# Editing a minibinder against a bacterial cupin

The target is a bacterial cupin type-2 domain-containing protein.

Target sequence: MPDRPSCIRSTSAVAEHTHVYPQSDEPMGPVRRIGKEAGLERLGINIQRLPPGTRSSWPHAEENEEEFVYVVSGHVDAWIDGHLHPMAAGDLAAFPAGTGIAHCFINNTEQEAVLLVGGEAPKAGSRIFYPVNPSRRQDMPEAYWWSDVPQRELGEHDGLPDALRERRR

Starting binder: RKERTLTVDVPRSLSDDDTIEAIKDELRKAGVDVDDFEVRGDMWGAFFFKSPDVSVFAYPPSIKNGIERIAIVVR

Modelled complex:
């Protein structure tokens, strides 16, 4: 029997990385960088774990990179343009590049959720916009801020997990 | 304050810690004191460096032939 080829990977064997944005003490849901581990250069493939009360990222829109998010297990709310949209295992959201649709995924439930996050790997010249975190503008070079993002109506939701909003009261 | 842009090429297989050190080495060559830097990363893999006197952003890498080209903006 031939050995299992290295292109087949157990995702649980890939280390998790936890990120905190500049000027914040909020850890994002930890990520396993599957595509990077496998040597993919044009595709990003990540498994992201969302413990209760966490979110996937700050809400953002990307100019040049397509993205999709598939719920592997559990329940999340997709934050899209300031509105929450429930998603459960088997649901998928996809974001074409250049639309300005701002998004992130929030776990306000008491159970862990797991996401498959895929899309284009980072590309040179990509610009990004954070509609509800204006402090990022102060932290980012002007060339990387998507200043002419397509205008979209923004709902009233602040993008925070409930637990975090309550803690900051 | 004027921005300066540097670059560093690293193997894509390089660990995050070694990548951070490669960025710091490039900053030292440019005369930036990195001893007190606080380092952050995000889901993109971008690195953020901050000190009392200098702000540094390492852009998400561009990737070709197993090499990550990291843009480093010093403010």
């Amino acid at each position: 029997m031939p050995d299992r080829p290295s292109c087949i990977r157990s995702t649980s064997a890939v280390a998790e990385h936890t990120h905190v944005y500049p000027q914040s003490d909020e850890p994002m849901g930890p990520v396993r960088r599957i595509g990077k581990e496998a040597g993919l250069e044009r595709l990003g493939i990540n498994i992201q774990r969302l413990p209760p009360g966490t979110r996937s990222s700050w809400p953002h829109a990307e100019e040049n990179e397509e993205e999709f998010v598939y719920v592997v297990s559990g329940h999340v709310d997709a934050w899209i343009d300031g509105h929450l949209h429930p998603m459960a295992a088997g649901d998928l959201a996809a974001f074409p590049a250049g639309t300005g649709i701002a998004h992130c995924f929030i776990n306000n439930t008491e159970q862990e959720a797991v996401l498959l996050v895929g899309g284009e790997a980072p590309k040179a010249g990509s610009r990004i916009f954070y509609p509800v975190n204006p402090s990022r503008r102060q932290d980012m070079p002007e060339a990387y801020w998507w200043s002419d993002v397509p205008q979209r109506e923004l709902g009233e939701h602040d993008g925070l997990p409930d637990a975090l909003r309550e803690r900051r009261r | 304050r004027k921005e300066r842009t540097l670059t560093v090429d690293v193997p894509r297989s390089l660990s995050d810690d070694d990548t951070i050190e490669a960025i710091k080495d490039e900053l030292r060559k440019a005369g930036v004191d990195v001893d007190d830097f606080e380092v952050r990363g995000d889901m993109w893999g971008a690195f953020f460096f901050k000190s009392p006197d200098v702000s540094v952003f390492a852009y998400p890498p561009s990737i070709k032939n197993g090499i990550e080209r990291i843009a480093i903006v010093v403010r």

All structures and binding effects described here are computed predictions rather than measurements.

## Round 1: methionine 43 to leucine

The starting design is our first reference. Its loop residue Met43 rests against target His19 and Val31. What does leucine do here?

Result: The predicted effect is neutral, and the reference keeps methionine. Leucine touches the same residues, suggesting that either hydrophobic side chain serves. Binder Asp16 loses its salt bridge to target Lys36 at no evident cost.

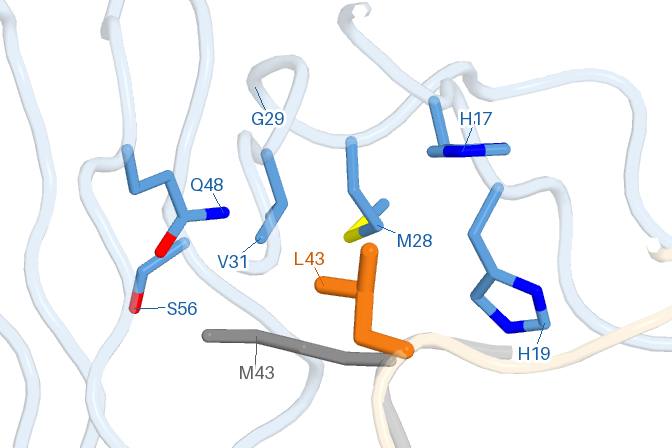
Methionine 43 to leucine, with the old side chain gray, the new one orange, and target residues, including His19 and Val31, blue. The close-ups each come from a single predicted structure, whose polar contacts are dashed; some don't hold up in repeat predictions, and the text doesn't count them.

## Round 2: phenylalanine 48 to lysine

Phe48, on binder strand 3, lies against target Pro22. How does lysine compare?

Result: The predicted effect is negative, so phenylalanine stays. Lysine still meets Pro22 and adds a salt bridge to target Asp139, while the Asp16 bridge to Lys36 disappears. An aromatic ring against proline may be worth more than the new charge pair.

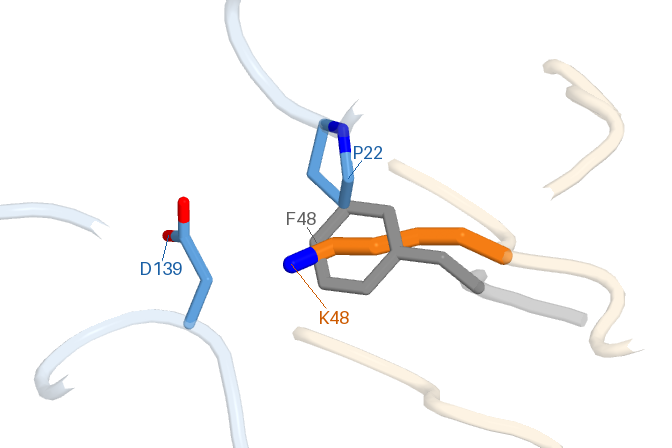
Phenylalanine 48 to lysine, beside target Pro22 and Asp139.

## Round 3: phenylalanine 57 to arginine

On binder strand 4, Phe57 contacts target Met140 and Pro141. What happens with arginine?

Result: A strongly negative predicted effect rules the edit out. The complex cannot be modelled reliably, so the new contacts are unknown. A charged group probably suits this nonpolar patch poorly.

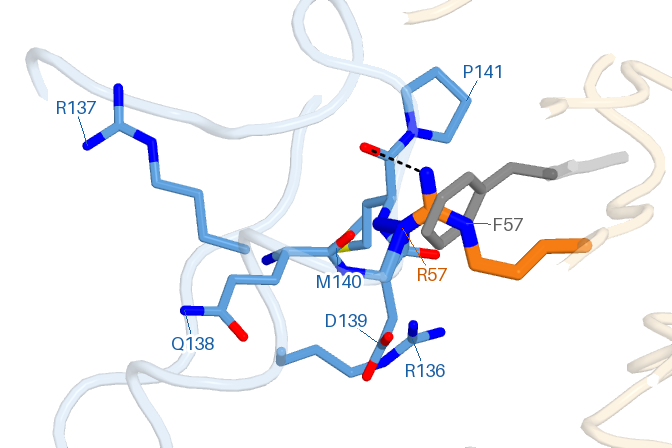
Phenylalanine 57 to arginine, with target Met140 and Pro141.

## Round 4: arginine 12 to glutamate

Binder loop residue Arg12 leans on target Lys36 and hydrogen-bonds to the backbone of target Leu40. What follows from reversing its charge?

Result: Arginine stays, as the predicted effect is negative. Glutamate touches target Lys36 and Gly39 but lacks the backbone bond, a plausible cause. Binder Asp16 also trades its Lys36 bridge for a hydrogen bond to target His17.

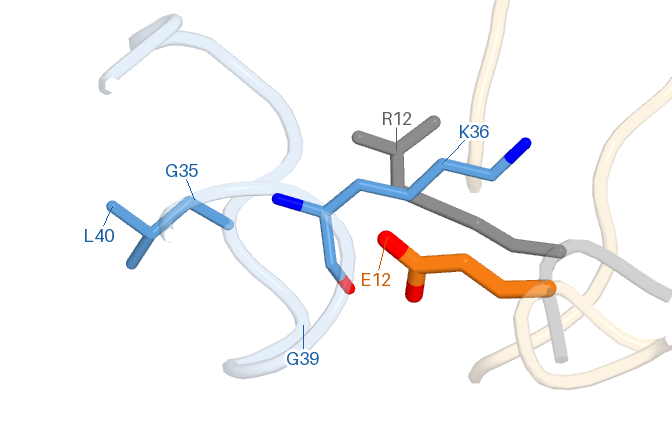
Arginine 12 to glutamate, near target Lys36, Gly39 and Leu40.

## Round 5: tyrosine 59 to lysine

Tyr59, on binder strand 4, sits against target Tyr144. How does lysine fare in its place?

Result: The predicted effect is positive, and this design becomes the reference. Lysine only grazes target Glu65, Pro122 and Tyr144. Elsewhere, binder Asp42 gains contact with target Tyr21 and a salt bridge to target Arg136, binder Arg40 meets target Pro22, and binder Met43 leaves target Val31. The benefit may come from these shifts, or from placing a positive charge near Glu65.

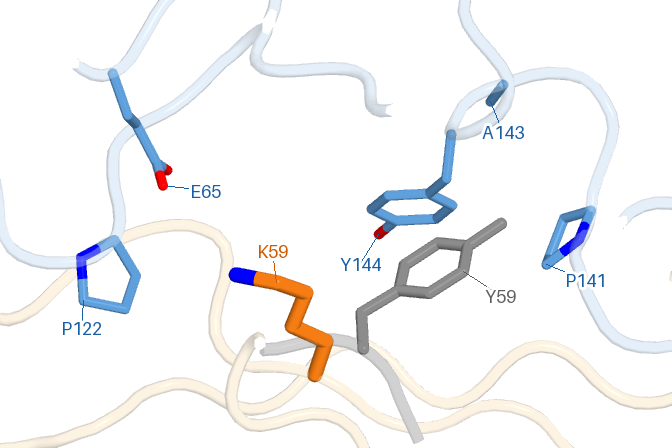
Tyrosine 59 to lysine, among target Glu65, Pro122 and Tyr144.

## Round 6: glycine 41 to serine

Gly41, on binder strand 2, lightly touches target His19, Val20 and Tyr21. What does adding serine's small side chain do?

Result: The edit has a negative predicted effect and is dropped. Serine skims His19 and Val20, while binder Met43 moves from target Tyr21 and Met28 to Val31. This stretch may need glycine's small size or backbone freedom.

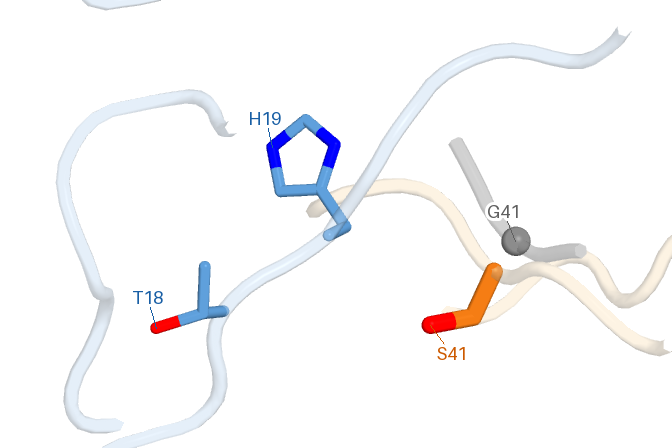
Glycine 41 to serine, beside target Thr18 and His19.

## Round 7: tryptophan 44 to leucine

Binder loop residue Trp44 hydrogen-bonds to target Glu65 and contacts target Ser126, Arg127, Ile128, Met140 and Tyr144. What changes with leucine?

Result: The predicted effect is negative, and tryptophan remains. Leucine makes only glancing contact with target Glu62, Pro122 and Ile128. It probably cannot replace the broad indole ring and its hydrogen-bond donor.

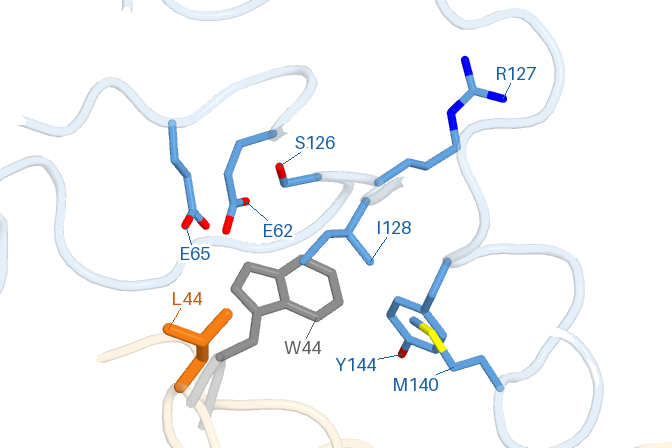
Tryptophan 44 to leucine, with target Glu65, Ile128 and Tyr144.

## Round 8: serine 62 to tyrosine

Ser62, on binder strand 4, just reaches target Pro122 and Ala124. How does the larger tyrosine do?

Result: Serine is kept, because the predicted effect is negative. Tyrosine settles against target Lys123 and Ala124, but binder Trp44 loses its hold on target Glu65 and Ser126, and binder Met43 leaves target Tyr21. The added bulk may disturb more useful contacts than it creates.

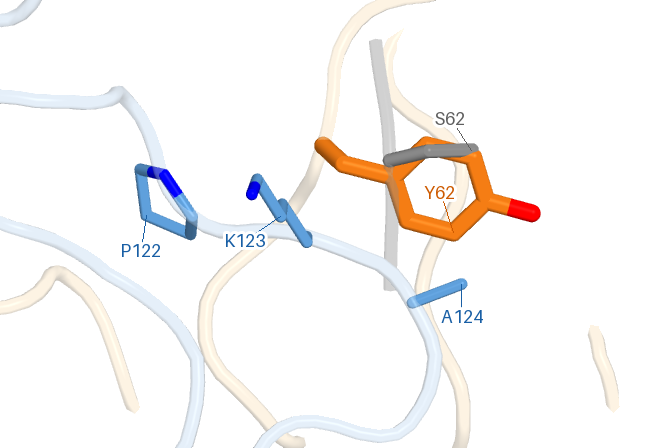
Serine 62 to tyrosine, near target Pro122, Lys123 and Ala124.

## Round 9: arginine 40 to phenylalanine

From binder strand 2, Arg40 hydrogen-bonds to the target backbone at Tyr21 and Ser24 and rests on Pro22. What does phenylalanine bring?

Result: The predicted effect is negative, leaving the reference unchanged. The ring retains Pro22 but cannot make the hydrogen bonds, which likely explains the decline. Binder Asp42 also loses target Tyr21 and Arg136.

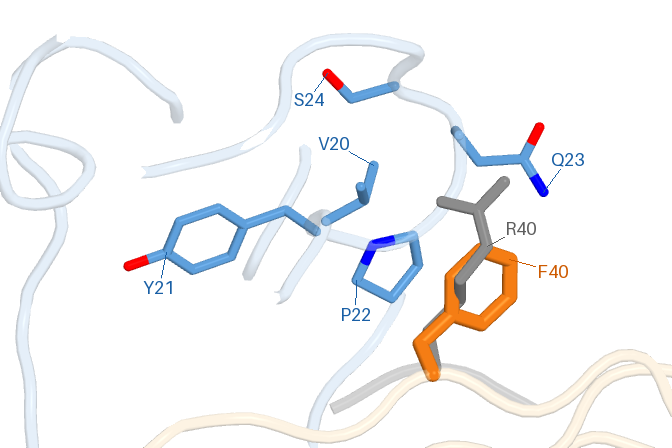
Arginine 40 to phenylalanine, beside target Tyr21, Pro22 and Ser24.

## Round 10: arginine 12 to asparagine

Binder Arg12 still contacts target Lys36 and bonds to the Leu40 backbone. How does a neutral amide compare?

Result: With a negative predicted effect, asparagine is set aside. It merely brushes target Lys36 and Gly39. Although it can donate hydrogen bonds, it seems too short to reach Leu40.

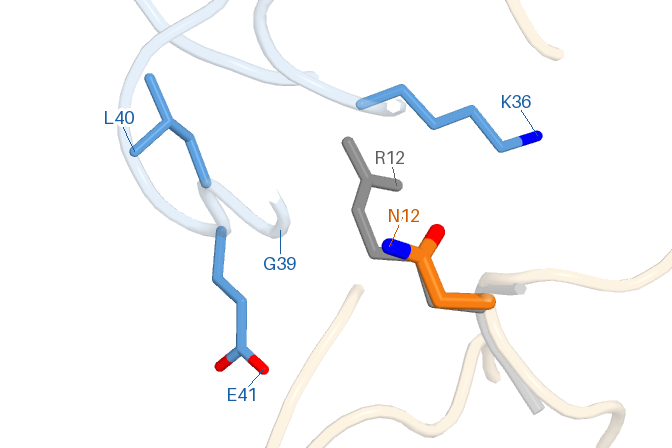
Arginine 12 to asparagine, with target Lys36, Gly39 and Leu40.

## Round 11: lysine 59 to phenylalanine

Binder Lys59 has faint contacts with target Glu65, Pro122 and Tyr144. What happens when phenylalanine takes over?

Result: The predicted effect is negative, so lysine stays. The ring lies against Pro122 and Tyr144, but the contacts that binder Arg40 and Asp42 gained in round 5 vanish. Both aromatic residues trail lysine, suggesting that charge or flexibility matters more here than ring packing.

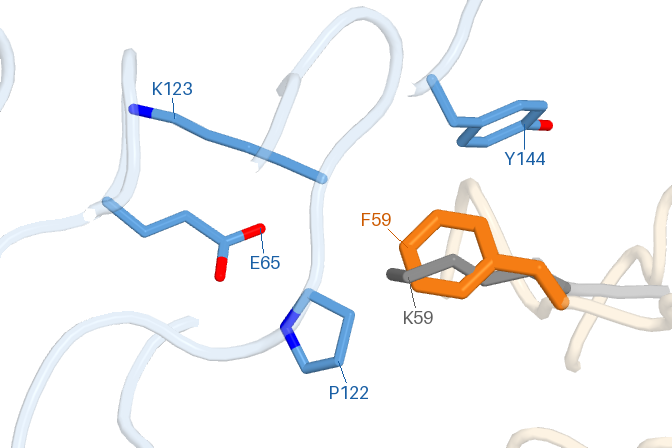
Lysine 59 to phenylalanine, among target Glu65, Pro122 and Tyr144.

## Round 12: valine 73 to tryptophan

Val73, on binder strand 5, touches target Pro141. What does tryptophan make of this site?

Result: Its predicted effect is negative, and valine remains. Tryptophan finds no partner beyond Pro141, while contacts shift around binder residues 40 to 43. Its bulk may alter how the binder sits, though the contacts give no clear cause.

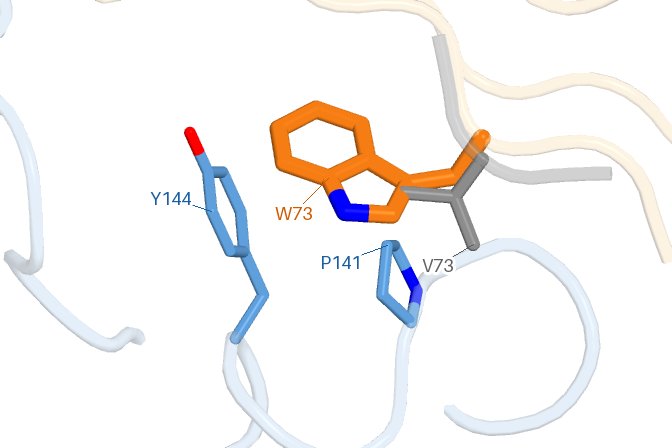
Valine 73 to tryptophan, near target Pro141 and Tyr144.

## Round 13: proline 61 to isoleucine

Pro61, on binder strand 4, hydrogen-bonds backbone to backbone with target Lys123 and Ala124. How does isoleucine compare?

Result: The predicted effect is positive, and Ile61 joins Lys59 in the reference. Isoleucine keeps the backbone bond to Ala124 and also nestles against that residue. Binder Lys59 now forms a salt bridge with target Glu65, binder Arg40 bonds to the target's Val20 backbone, and binder Met43 regains target Val31, although the bridges to target Lys36 and Arg136 are lost. A beta-branched residue probably suits this strand better than proline and may help position Lys59.

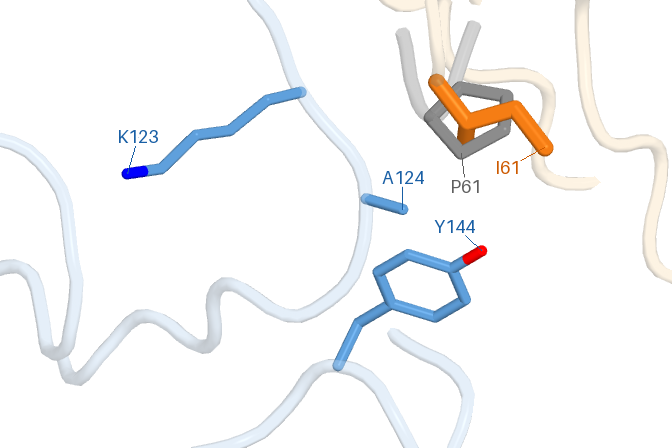
Proline 61 to isoleucine, beside target Lys123, Ala124 and Tyr144.

## Round 14: arginine 12 to tyrosine

In this reference, binder Arg12 retains its contact with target Lys36 and its bond to the Leu40 backbone. What does tyrosine do?

Result: The predicted effect is about neutral, so arginine stays. Tyrosine preserves both interactions and also touches target Gly39 and Glu41. Taken with glutamate and asparagine, this suggests that reaching the backbone matters more than positive charge.

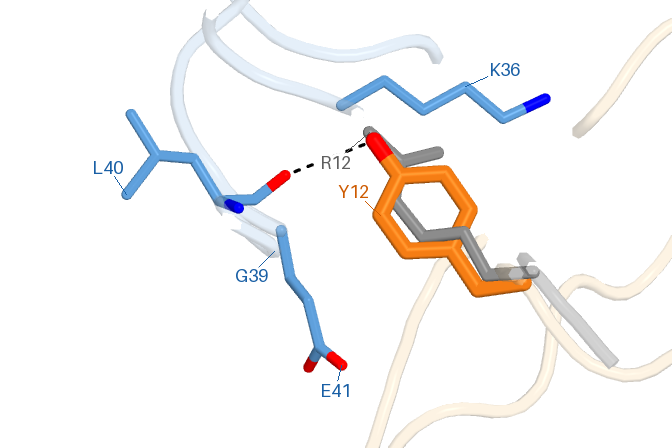
Arginine 12 to tyrosine, with target Lys36, Gly39, Leu40 and Glu41.

## Round 15: asparagine 65 to glycine

Binder loop residue Asn65 hydrogen-bonds through its backbone to target Glu41. What follows from removing its side chain?

Result: The predicted effect is negligible, and the reference keeps asparagine. Glycine makes the same bond, so the side chain appears dispensable.

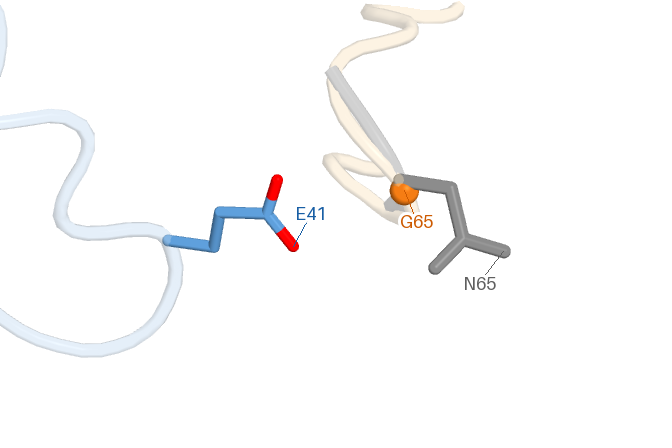
Asparagine 65 to glycine, beside target Glu41.

## The final design and what the target wants

The best design carries tyrosine 59 to lysine and proline 61 to isoleucine. It is predicted to be far better than the start, and its interface is modelled with confidence.

Final binder: RKERTLTVDVPRSLSDDDTIEAIKDELRKAGVDVDDFEVRGDMWGAFFFKSPDVSVFAKPISIKNGIERIAIVVR

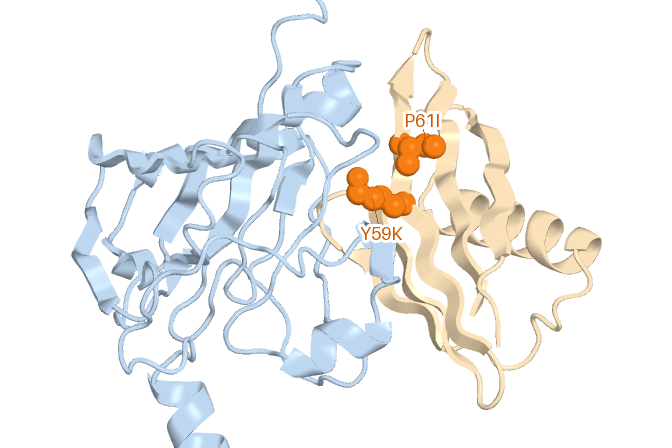
The final complex, with the target pale blue, the binder pale orange, and side chains that differ from the start as orange spheres.

The predictions favor phenylalanine at binder positions 48 and 57, covering the target's Pro22, Met140 and Pro141, with a compact valine at 73. Along strand 4, they favor lysine at 59, facing target Glu65, and isoleucine at 61, against target Ala124. Long hydrogen-bond donors suit the positions that reach the target backbone: arginine at 40, and arginine or tyrosine at 12. Tryptophan is preferred to leucine at 44, although its partner in the final model is target His60. Binder position 43 tolerates leucine, and 65 tolerates glycine.

The predictions argue against positive charge at binder position 48 and especially 57, aromatic rings at 59, short side chains at 12, phenylalanine at 40, and added bulk at 41, 62 or 73. They reward the fit of the whole interface more reliably than an extra contact at the edited position.